Researcher: The target is a CdiI immunity protein domain-containing protein from Microbacterium hydrocarbonoxydans.

Target sequence: MLRALVTWDGDPAQLTRELLSSPPFVRSGLVVLRLQDIDAAIRRFVSGRASAEDLADWAECVHTVEDIDLDDAARDLIAQALFELSTPELFGSMEDISTSLLRRISSS

Starting nanobody, numbered sequentially along the chain: EVQLVESGGGLVQAGGSLRLSCVASGITLSDKIMAWYRQPPGNERDWVATIYNDLTKSADSVKGRFTVSRDNAKNTLYLQMNSLEPEDTATYYCWDWAKRIWGQGTLVTVSS

This is the structural model for those sequences.
Amino acid sequence: MLRALVTWDGDPAQLTRELLSSPPFVRSGLVVLRLQDIDAAIRRFVSGRASAEDLADWAECVHTVEDIDLDDAARDLIAQALFELSTPELFGSMEDISTSLLRRISSS
Amino acid sequence: EVQLVESGGGLVQAGGSLRLSCVASGITLSDKIMAWYRQPPGNERDWVATIYNDLTKSADSVKGRFTVSRDNAKNTLYLQMNSLEPEDTATYYCWDWAKRIWGQGTLVTVSS
Repeated sequence: MLRALVTWDGDPAQLTRELLSSPPFVRSGLVVLRLQDIDAAIRRFVSGRASAEDLADWAECVHTVEDIDLDDAARDLIAQALFELSTPELFGSMEDISTSLLRRISSS
Repeated sequence: EVQLVESGGGLVQAGGSLRLSCVASGITLSDKIMAWYRQPPGNERDWVATIYNDLTKSADSVKGRFTVSRDNAKNTLYLQMNSLEPEDTATYYCWDWAKRIWGQGTLVTVSS
């Protein structure tokens, strides 16, 4: 379920609801969100496979689930991306946010 | 290690004001996405306000009454709370958005 949310394999809101209502599990390790997961989510929007609202919801859901860790190698950029995607009203259109983030990811 | 320590809570009458502080160690708060949350008695934590560089956003329930700010020289995040209402009674937490680290909380009680 955590990996499905990170890779956007299903409805983010439904996956999050199922994860948050589940009993705690003991795991050998945490699922890690990496820049490539952010890139893939943005490209789903850019290609028209998801709406701007869908991308914002995905970003909000991924950040809400505390069992998903952020890759230490790019933690600040990942956090910035999730914040900008989930609160686009502070930053502009999702198109502009996505263009900026893809450039920042490619040069990191 | 990163630590966040809140202070400034207390008992205040409705209509009053308080300023909460969150002192950080182990990180530099400049450039960080920082937030305040609150947990009313018997309820879940609710988002209050976020600051990222010069940008701030607040929950509708506190807009116009609460102001988040930071002092980079003191490595301290602030929440100025004005026109307090009994519904503002909660434990207030400072939150590092990227590291998902909470402070210990400071209790604010607003009496009518």

Modeller: Every structure and binding outcome here is a computer prediction, with nothing measured.

Researcher: What does leucine in place of the nanobody's Tyr52 do?

Modeller: It is predicted to weaken binding. Tyr52, in CDR2, rests against the target's Gln80, Phe83 and Phe91. Leucine is smaller and lacks the ring and hydroxyl, so it may fit less well in this design, but the mutant cannot be placed reliably enough to tell.

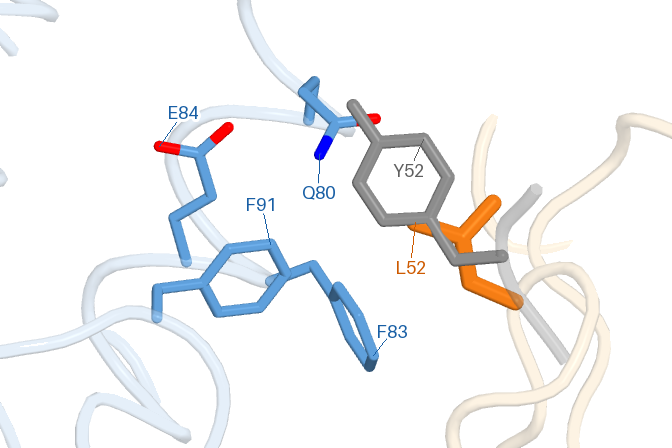
Leucine in place of Tyr52 beside the target's Gln80, Phe83, Glu84 and Phe91, with the old side chain gray, the new one orange and target residues blue. These views use one predicted model apiece and draw its polar contacts as dashes; the text goes by what most predictions agree on, which may be fewer bonds.

Researcher: And tyrosine in place of Leu55, in the same loop?

Modeller: Predicted affinity is about the same. Leu55 lies against the target's Phe91, while tyrosine reaches Leu90 too, and the binder's Trp97 gains a hydrogen bond to the target's His63. The extra contacts bring no clear benefit, so the starting design remains the current lead.

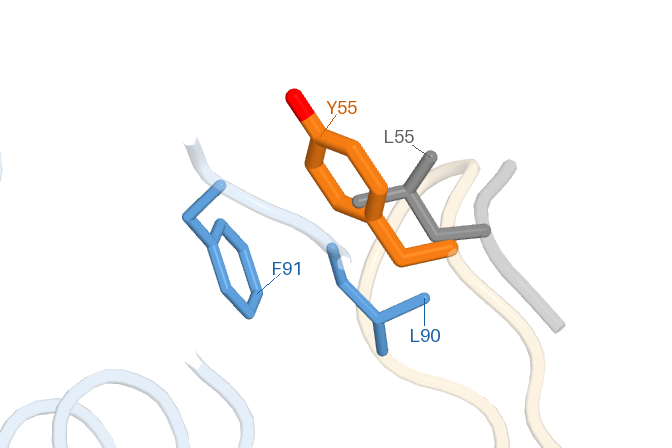
Tyrosine in place of Leu55, with the target's Leu90 and Phe91.

Researcher: Suppose leucine in place of Tyr52 comes with isoleucine in place of Trp97.

Modeller: The pair is predicted to weaken binding. Trp97, in CDR3, touches the target's His63, Ala79, Leu82 and Phe83, and its backbone hydrogen-bonds to His63. The mutant's pose is uncertain, and since Leu52 alone already lowers predicted affinity, isoleucine's share is unclear.

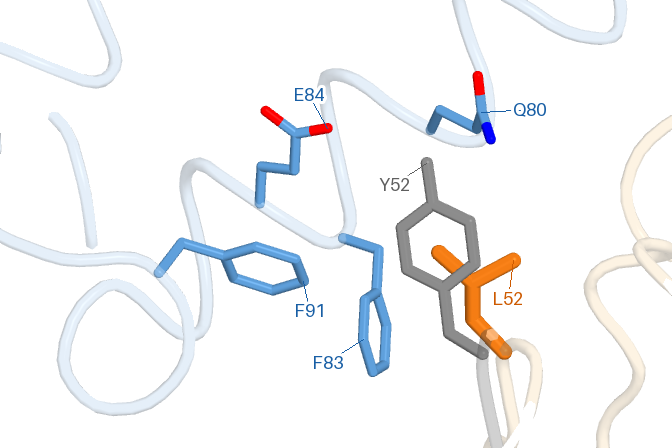
Leucine in place of Tyr52, near the target's Gln80, Phe83 and Phe91.

Researcher: What about arginine in place of Tyr52 and phenylalanine in place of Trp97?

Modeller: Predicted affinity is much lower, and no dependable pose emerges. Both original residues contact the target's Phe83. Arginine's charge may be unwelcome beside that ring, but its effect cannot be separated from the smaller aromatic at 97.

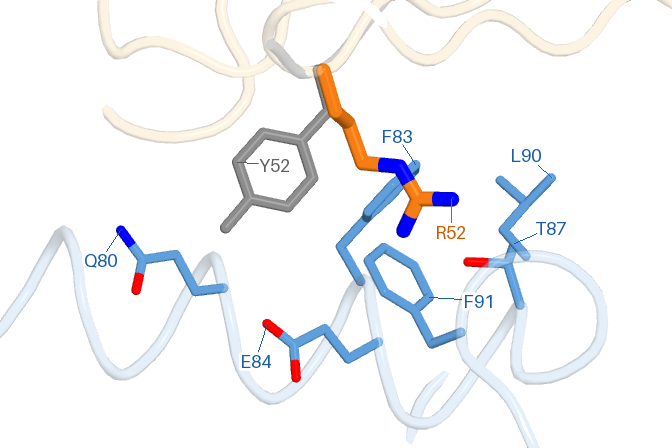
Arginine in place of Tyr52, laid onto the earlier design's pose, with the target's Gln80, Phe83, Glu84 and Phe91.

Researcher: How do glutamate in place of Thr50 and isoleucine in place of Tyr52 fare?

Modeller: They are predicted to weaken binding greatly. Thr50, in CDR2, also sits against the target's Phe83. Burying a carboxylate there could be costly, though with two mutations and no trustworthy pose, that is only an inference.

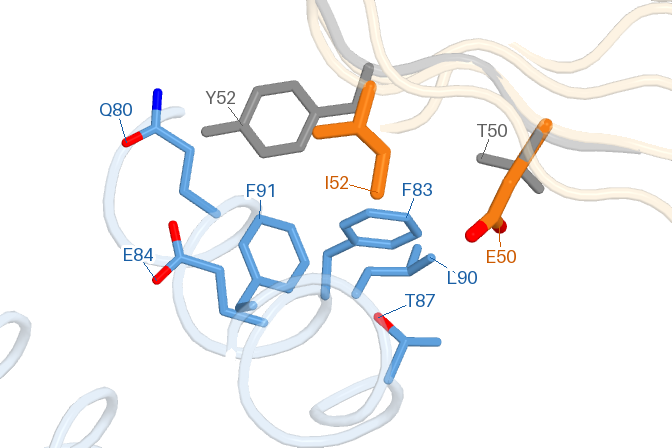
Glutamate in place of Thr50 and isoleucine in place of Tyr52, laid onto the earlier design's pose, near the target's Gln80, Phe83 and Phe91.

Researcher: And glycine in place of Leu55?

Modeller: Predicted affinity is far lower. Glycine has no side chain to cover the target's Phe91, and it may also loosen CDR2. The mutant's position is uncertain, but the result suggests this site needs a substantial side chain.

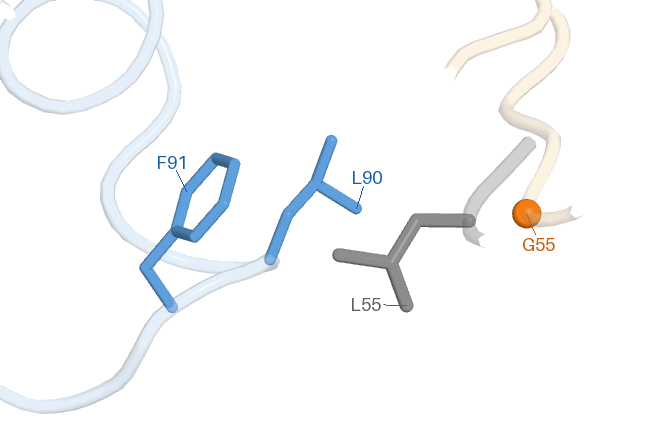
Glycine in place of Leu55, by the target's Leu90 and Phe91.

Researcher: What happens with phenylalanine in place of Ala98?

Modeller: That mutation is predicted to weaken binding. Ala98, in CDR3, hydrogen-bonds through its backbone to the target's Arg75. A bulky ring may not fit so close to the target, although there is no reliable pose to confirm crowding.

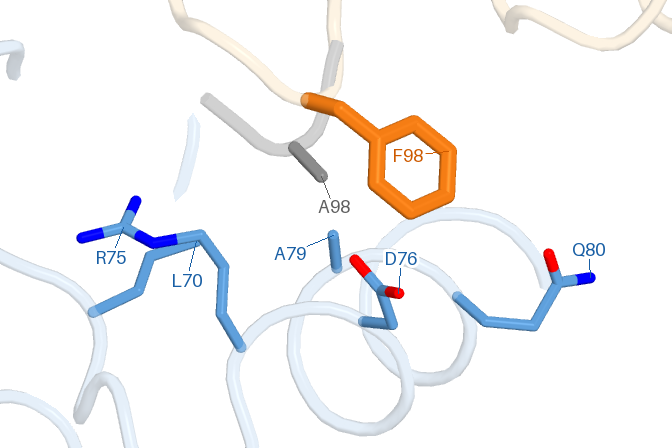
Phenylalanine in place of Ala98, with the target's Leu70, Arg75, Asp76 and Ala79.

Researcher: And serine in place of Trp97?

Modeller: Predicted affinity is lower, with the pose unresolved. A small polar side chain is probably a poor match for the largely nonpolar surface that tryptophan covers, around the target's Ala79, Leu82 and Phe83.

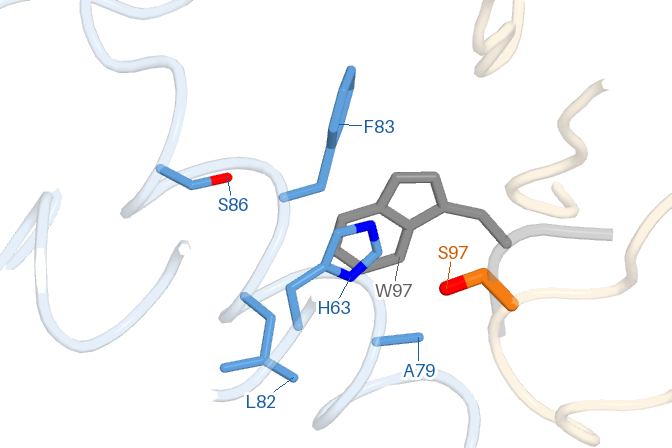
Serine in place of Trp97, near the target's His63, Ala79, Leu82 and Phe83.

Researcher: What about valine in place of Trp97 with glutamine in place of Lys99?

Modeller: Predicted affinity hardly changes. Valine only grazes the target's His63, Leu70 and Ala79. Lys99, in CDR3, puts a positive charge near the target's Arg75, and neutral glutamine removes that repulsion while scarcely touching it.

Elsewhere, the binder's Ile33 trades the target's Phe83 for Gln80, and Tyr52 leaves Phe91 and gains a hydrogen bond to Gln80. A salt bridge from the binder's Arg45 to the target's Glu66 appears as one from Lys57 to Glu89 goes. Gains and losses may cancel, and the starting design is still the current lead.

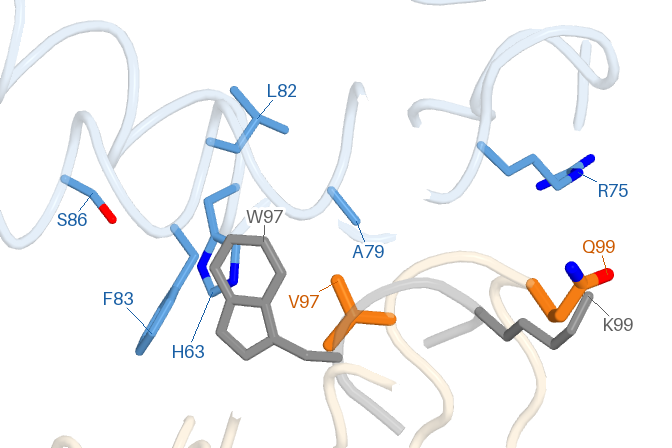
Valine in place of Trp97 and glutamine in place of Lys99, with the target's His63, Arg75, Ala79 and Phe83.

Researcher: How about valine in place of Ile33 and lysine in place of Leu55?

Modeller: This mutant is predicted to strengthen binding greatly, and it becomes the current lead. In CDR1, Val33 keeps isoleucine's contacts with the target's Ala79 and Phe83 and adds Gln80. Lys55 lays its hydrocarbon stem along the target's Leu90 and Phe91 and hydrogen-bonds to the Leu90 backbone, which leucine's side chain cannot do. The binder's Arg100 and Trp102 also gain contacts with the target's Leu70 and Glu66, respectively. Either mutation, or both, could be responsible.

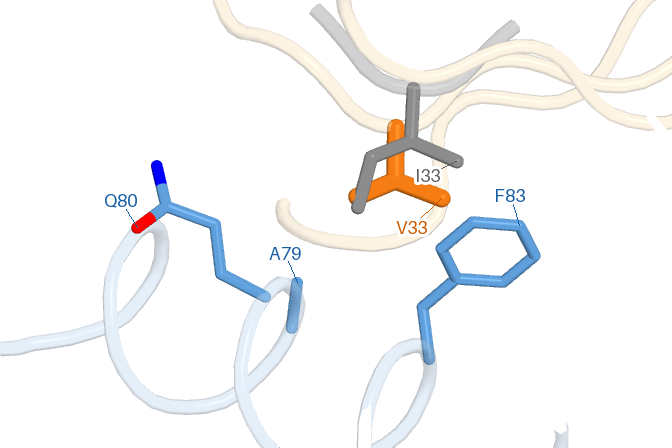
Valine in place of Ile33, beside the target's Ala79, Gln80 and Phe83.

Researcher: On that design, what does arginine in place of Lys99 do?

Modeller: Predicted affinity is higher, so Arg99 joins the current lead. Lysine sits near the like charge of the target's Arg75, whereas arginine forms a salt bridge with neighbouring Asp76. The charge is unchanged, so the gain plausibly comes from relieving an awkward placement.

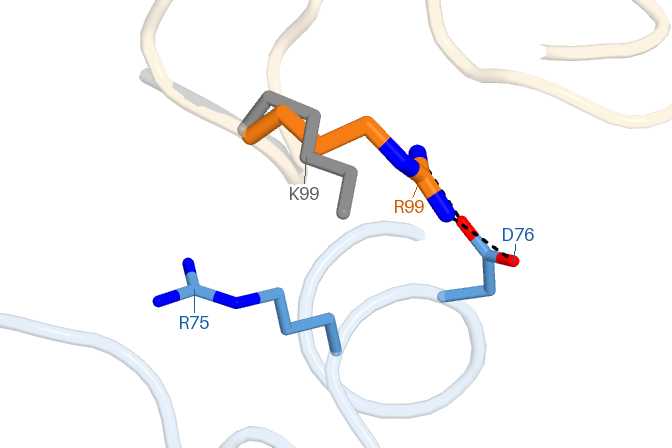
Arginine in place of Lys99, with the target's Arg75 and Asp76.

Researcher: And valine in place of Ala98?

Modeller: It is predicted to weaken binding sharply. Valine keeps alanine's backbone hydrogen bond to the target's Arg75 and its contacts with Arg75 and Asp76. In CDR1, however, Asp31 loses its backbone hydrogen bond to the target's Gln80, and Lys32 loses its packing and salt bridge with Asp76. The binder's Lys57 and Arg100 gain hydrogen bonds to the target's backbone at Ser86 and Glu66, without making up the difference. As with phenylalanine, extra bulk seems unwelcome, here perhaps shifting the nanobody.

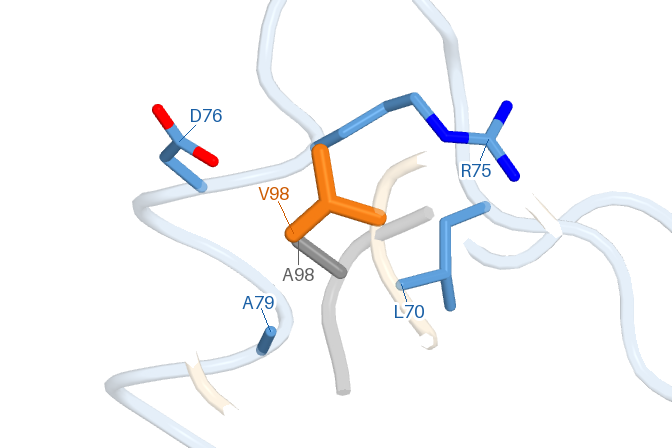
Valine in place of Ala98, near the target's Leu70, Arg75, Asp76 and Ala79.

Researcher: What about methionine in place of Arg99?

Modeller: Predicted affinity is essentially level, and the current lead keeps arginine. Methionine gives up the salt bridge to the target's Asp76 and leans on Arg75, while the binder's Val33 loses contact with Ala79. The bridge therefore looks dispensable, and avoiding repulsion from Arg75 may matter more.

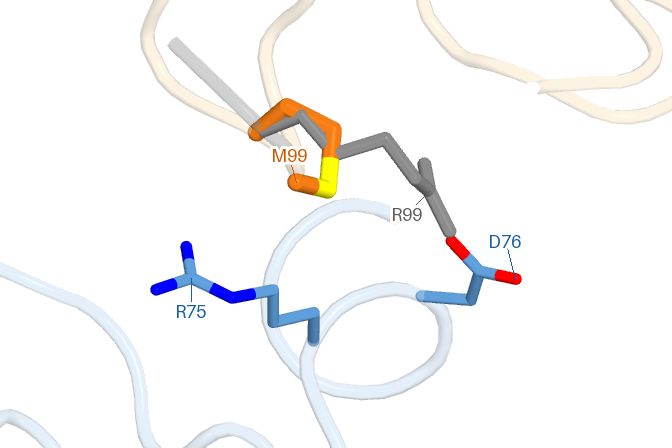
Methionine in place of Arg99, by the target's Arg75 and Asp76.

Researcher: And asparagine in place of Lys32 with serine in place of Tyr52?

Modeller: Together they are predicted to weaken binding severely. Asparagine only brushes the target's Asp76, where lysine makes a salt bridge. In the current lead, Tyr52 contacts the target's Gln80, Phe83, Glu84 and Phe91 and hydrogen-bonds to Glu84; serine retains just Phe83. The binder's Lys55 also loses its hydrogen bond to Leu90, though Arg100 gains one to the Glu66 backbone. Both shorter side chains shed contacts, so neither can be singled out.

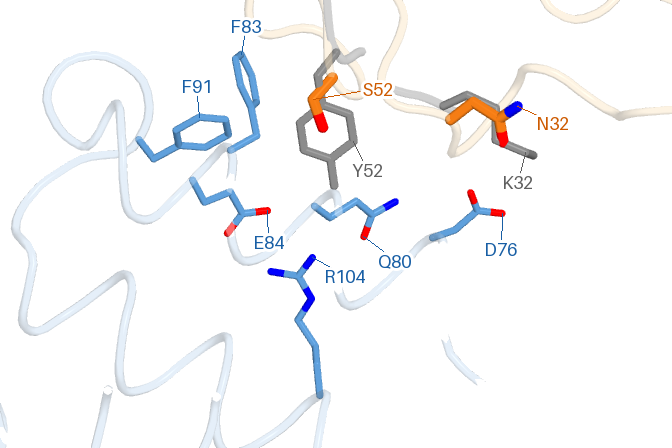
Asparagine in place of Lys32 and serine in place of Tyr52, with the target's Asp76, Gln80, Phe83, Glu84 and Phe91.

Researcher: What comes of leucine in place of Tyr52 plus tyrosine in place of Arg100?

Modeller: There is little difference in predicted affinity, so the current lead stands. Leucine loses the target's Glu84 but still covers Gln80, Phe83 and Phe91. In CDR3, Tyr100 hydrogen-bonds to the backbone of the target's Ile68, as arginine does. Leu52 is tolerated in this company, unlike in the starting design.

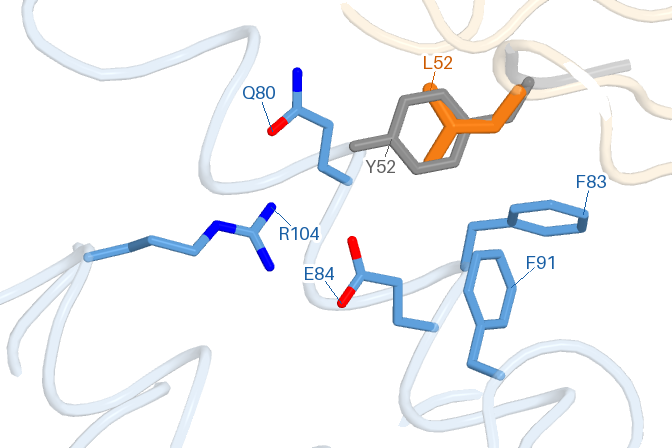
Leucine in place of Tyr52, alongside the target's Gln80, Phe83, Glu84 and Phe91.

Researcher: And tyrosine in place of Lys55?

Modeller: Predicted affinity is lower. Tyrosine still touches the target's Leu90 and Phe91 but loses the hydrogen bond to the Leu90 backbone, and a new one from the binder's Arg100 to the Glu66 backbone does not compensate. Since tyrosine earlier matches leucine, this suggests that lysine's polar tip adds something beyond packing.

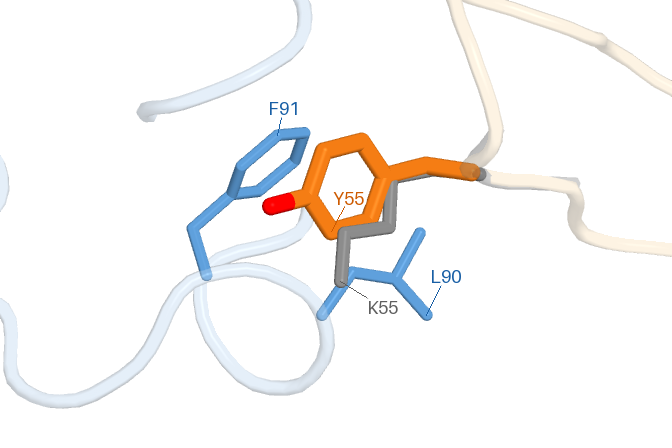
Tyrosine in place of Lys55, with the target's Leu90 and Phe91.

Researcher: What about leucine in place of Tyr52 together with valine in place of Trp97?

Modeller: The combination is predicted to strengthen binding and becomes the current lead. Leu52 keeps the target's Gln80, Phe83 and Phe91 but gives up Glu84. Trp97 lies against the target's His63, Leu82 and Phe83, whereas valine just skims His63, Leu70 and Ala79.

The binder's Lys57 gains contact with Phe83, and Arg100 a hydrogen bond to the Glu66 backbone. Meanwhile the binder's Lys32 loses its Asp76 salt bridge and Val33 leaves Phe83. These contacts do not readily explain the gain, though two smaller side chains might let the surfaces settle together better.

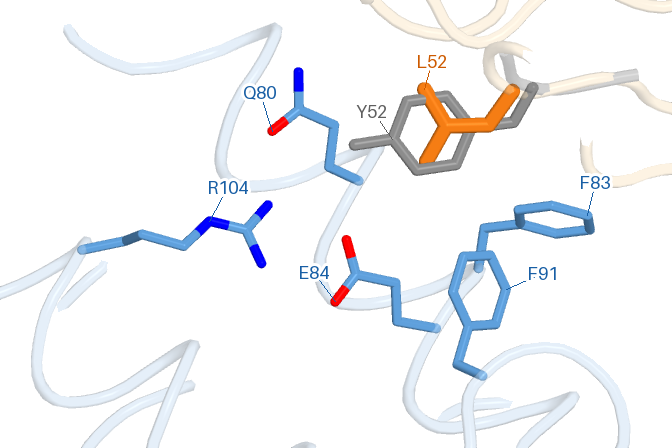
Leucine in place of Tyr52, next to the target's Gln80, Phe83, Glu84 and Phe91.

Researcher: And glycine in place of Asp31 with isoleucine in place of Thr56?

Modeller: Predicted affinity is practically unchanged, and neither is kept. The binder's residue 31 hydrogen-bonds to the target's Gln80 through its backbone, which glycine can also do. In CDR2, threonine and isoleucine at 56 both make only slight contact with the target's Leu90.

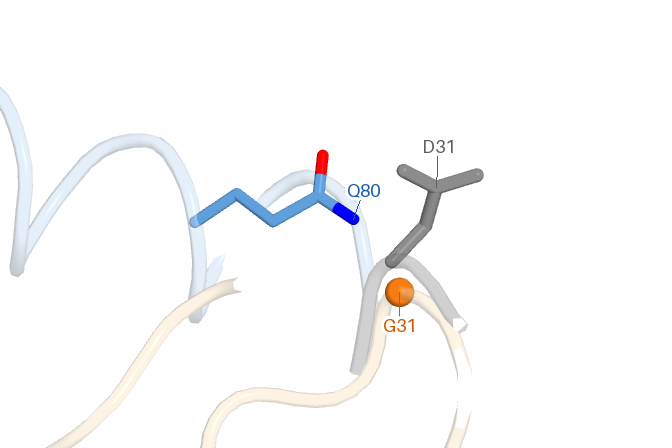
Glycine in place of Asp31, beside the target's Gln80.

Researcher: Which design comes out best overall?

Modeller: The one carrying Val33, Leu52, Lys55, Val97 and Arg99. Its predicted affinity is much higher than the starting design's, and its interface is modelled with confidence.

Its sequence is: EVQLVESGGGLVQAGGSLRLSCVASGITLSDKVMAWYRQPPGNERDWVATILNDKTKSADSVKGRFTVSRDNAKNTLYLQMNSLEPEDTATYYCWDVARRIWGQGTLVTVSS

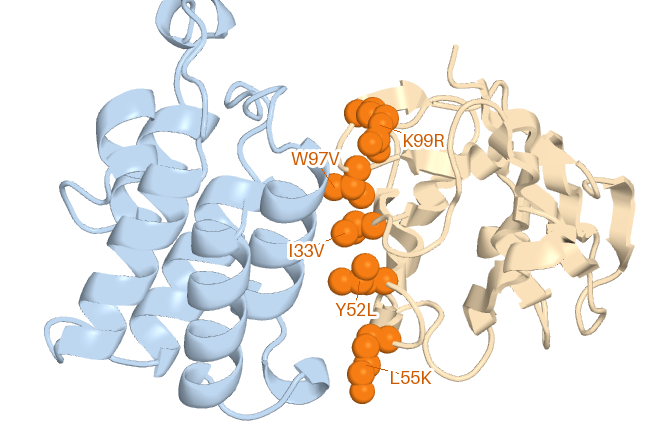
The whole final complex, with the target pale blue, the binder pale orange and the side chains that differ from the start as orange spheres.

Researcher: What does this target want from a binder?

Modeller: The predictions favor covering its helical residues Ala79, Gln80, Phe83 and Phe91 with moderately sized, uncharged side chains, here the binder's Val33, Thr50 and Leu52. Leucine at 52 depends on context, with a predicted gain only alongside Val97 in the improved design. At 55 they favor lysine, which both packs against the target's Leu90 and Phe91 and hydrogen-bonds to its backbone.

Around that core, the binder's Lys57 pairs with the target's Glu89, Asp31 bonds through its backbone to Gln80, and Arg100 bonds to the backbone of Glu66 and Ile68. Beside the target's Arg75 and Asp76, the binder's position 98 does best as a small alanine, while 99 suits either arginine reaching Asp76 or neutral methionine.

The predictions disfavor bulk at the binder's position 98, glycine at 55, serine at 97 and lysine at 99. Charged residues at 50 or 52, and shortening 32 and 52 together, also look risky, though that evidence comes only from double mutants.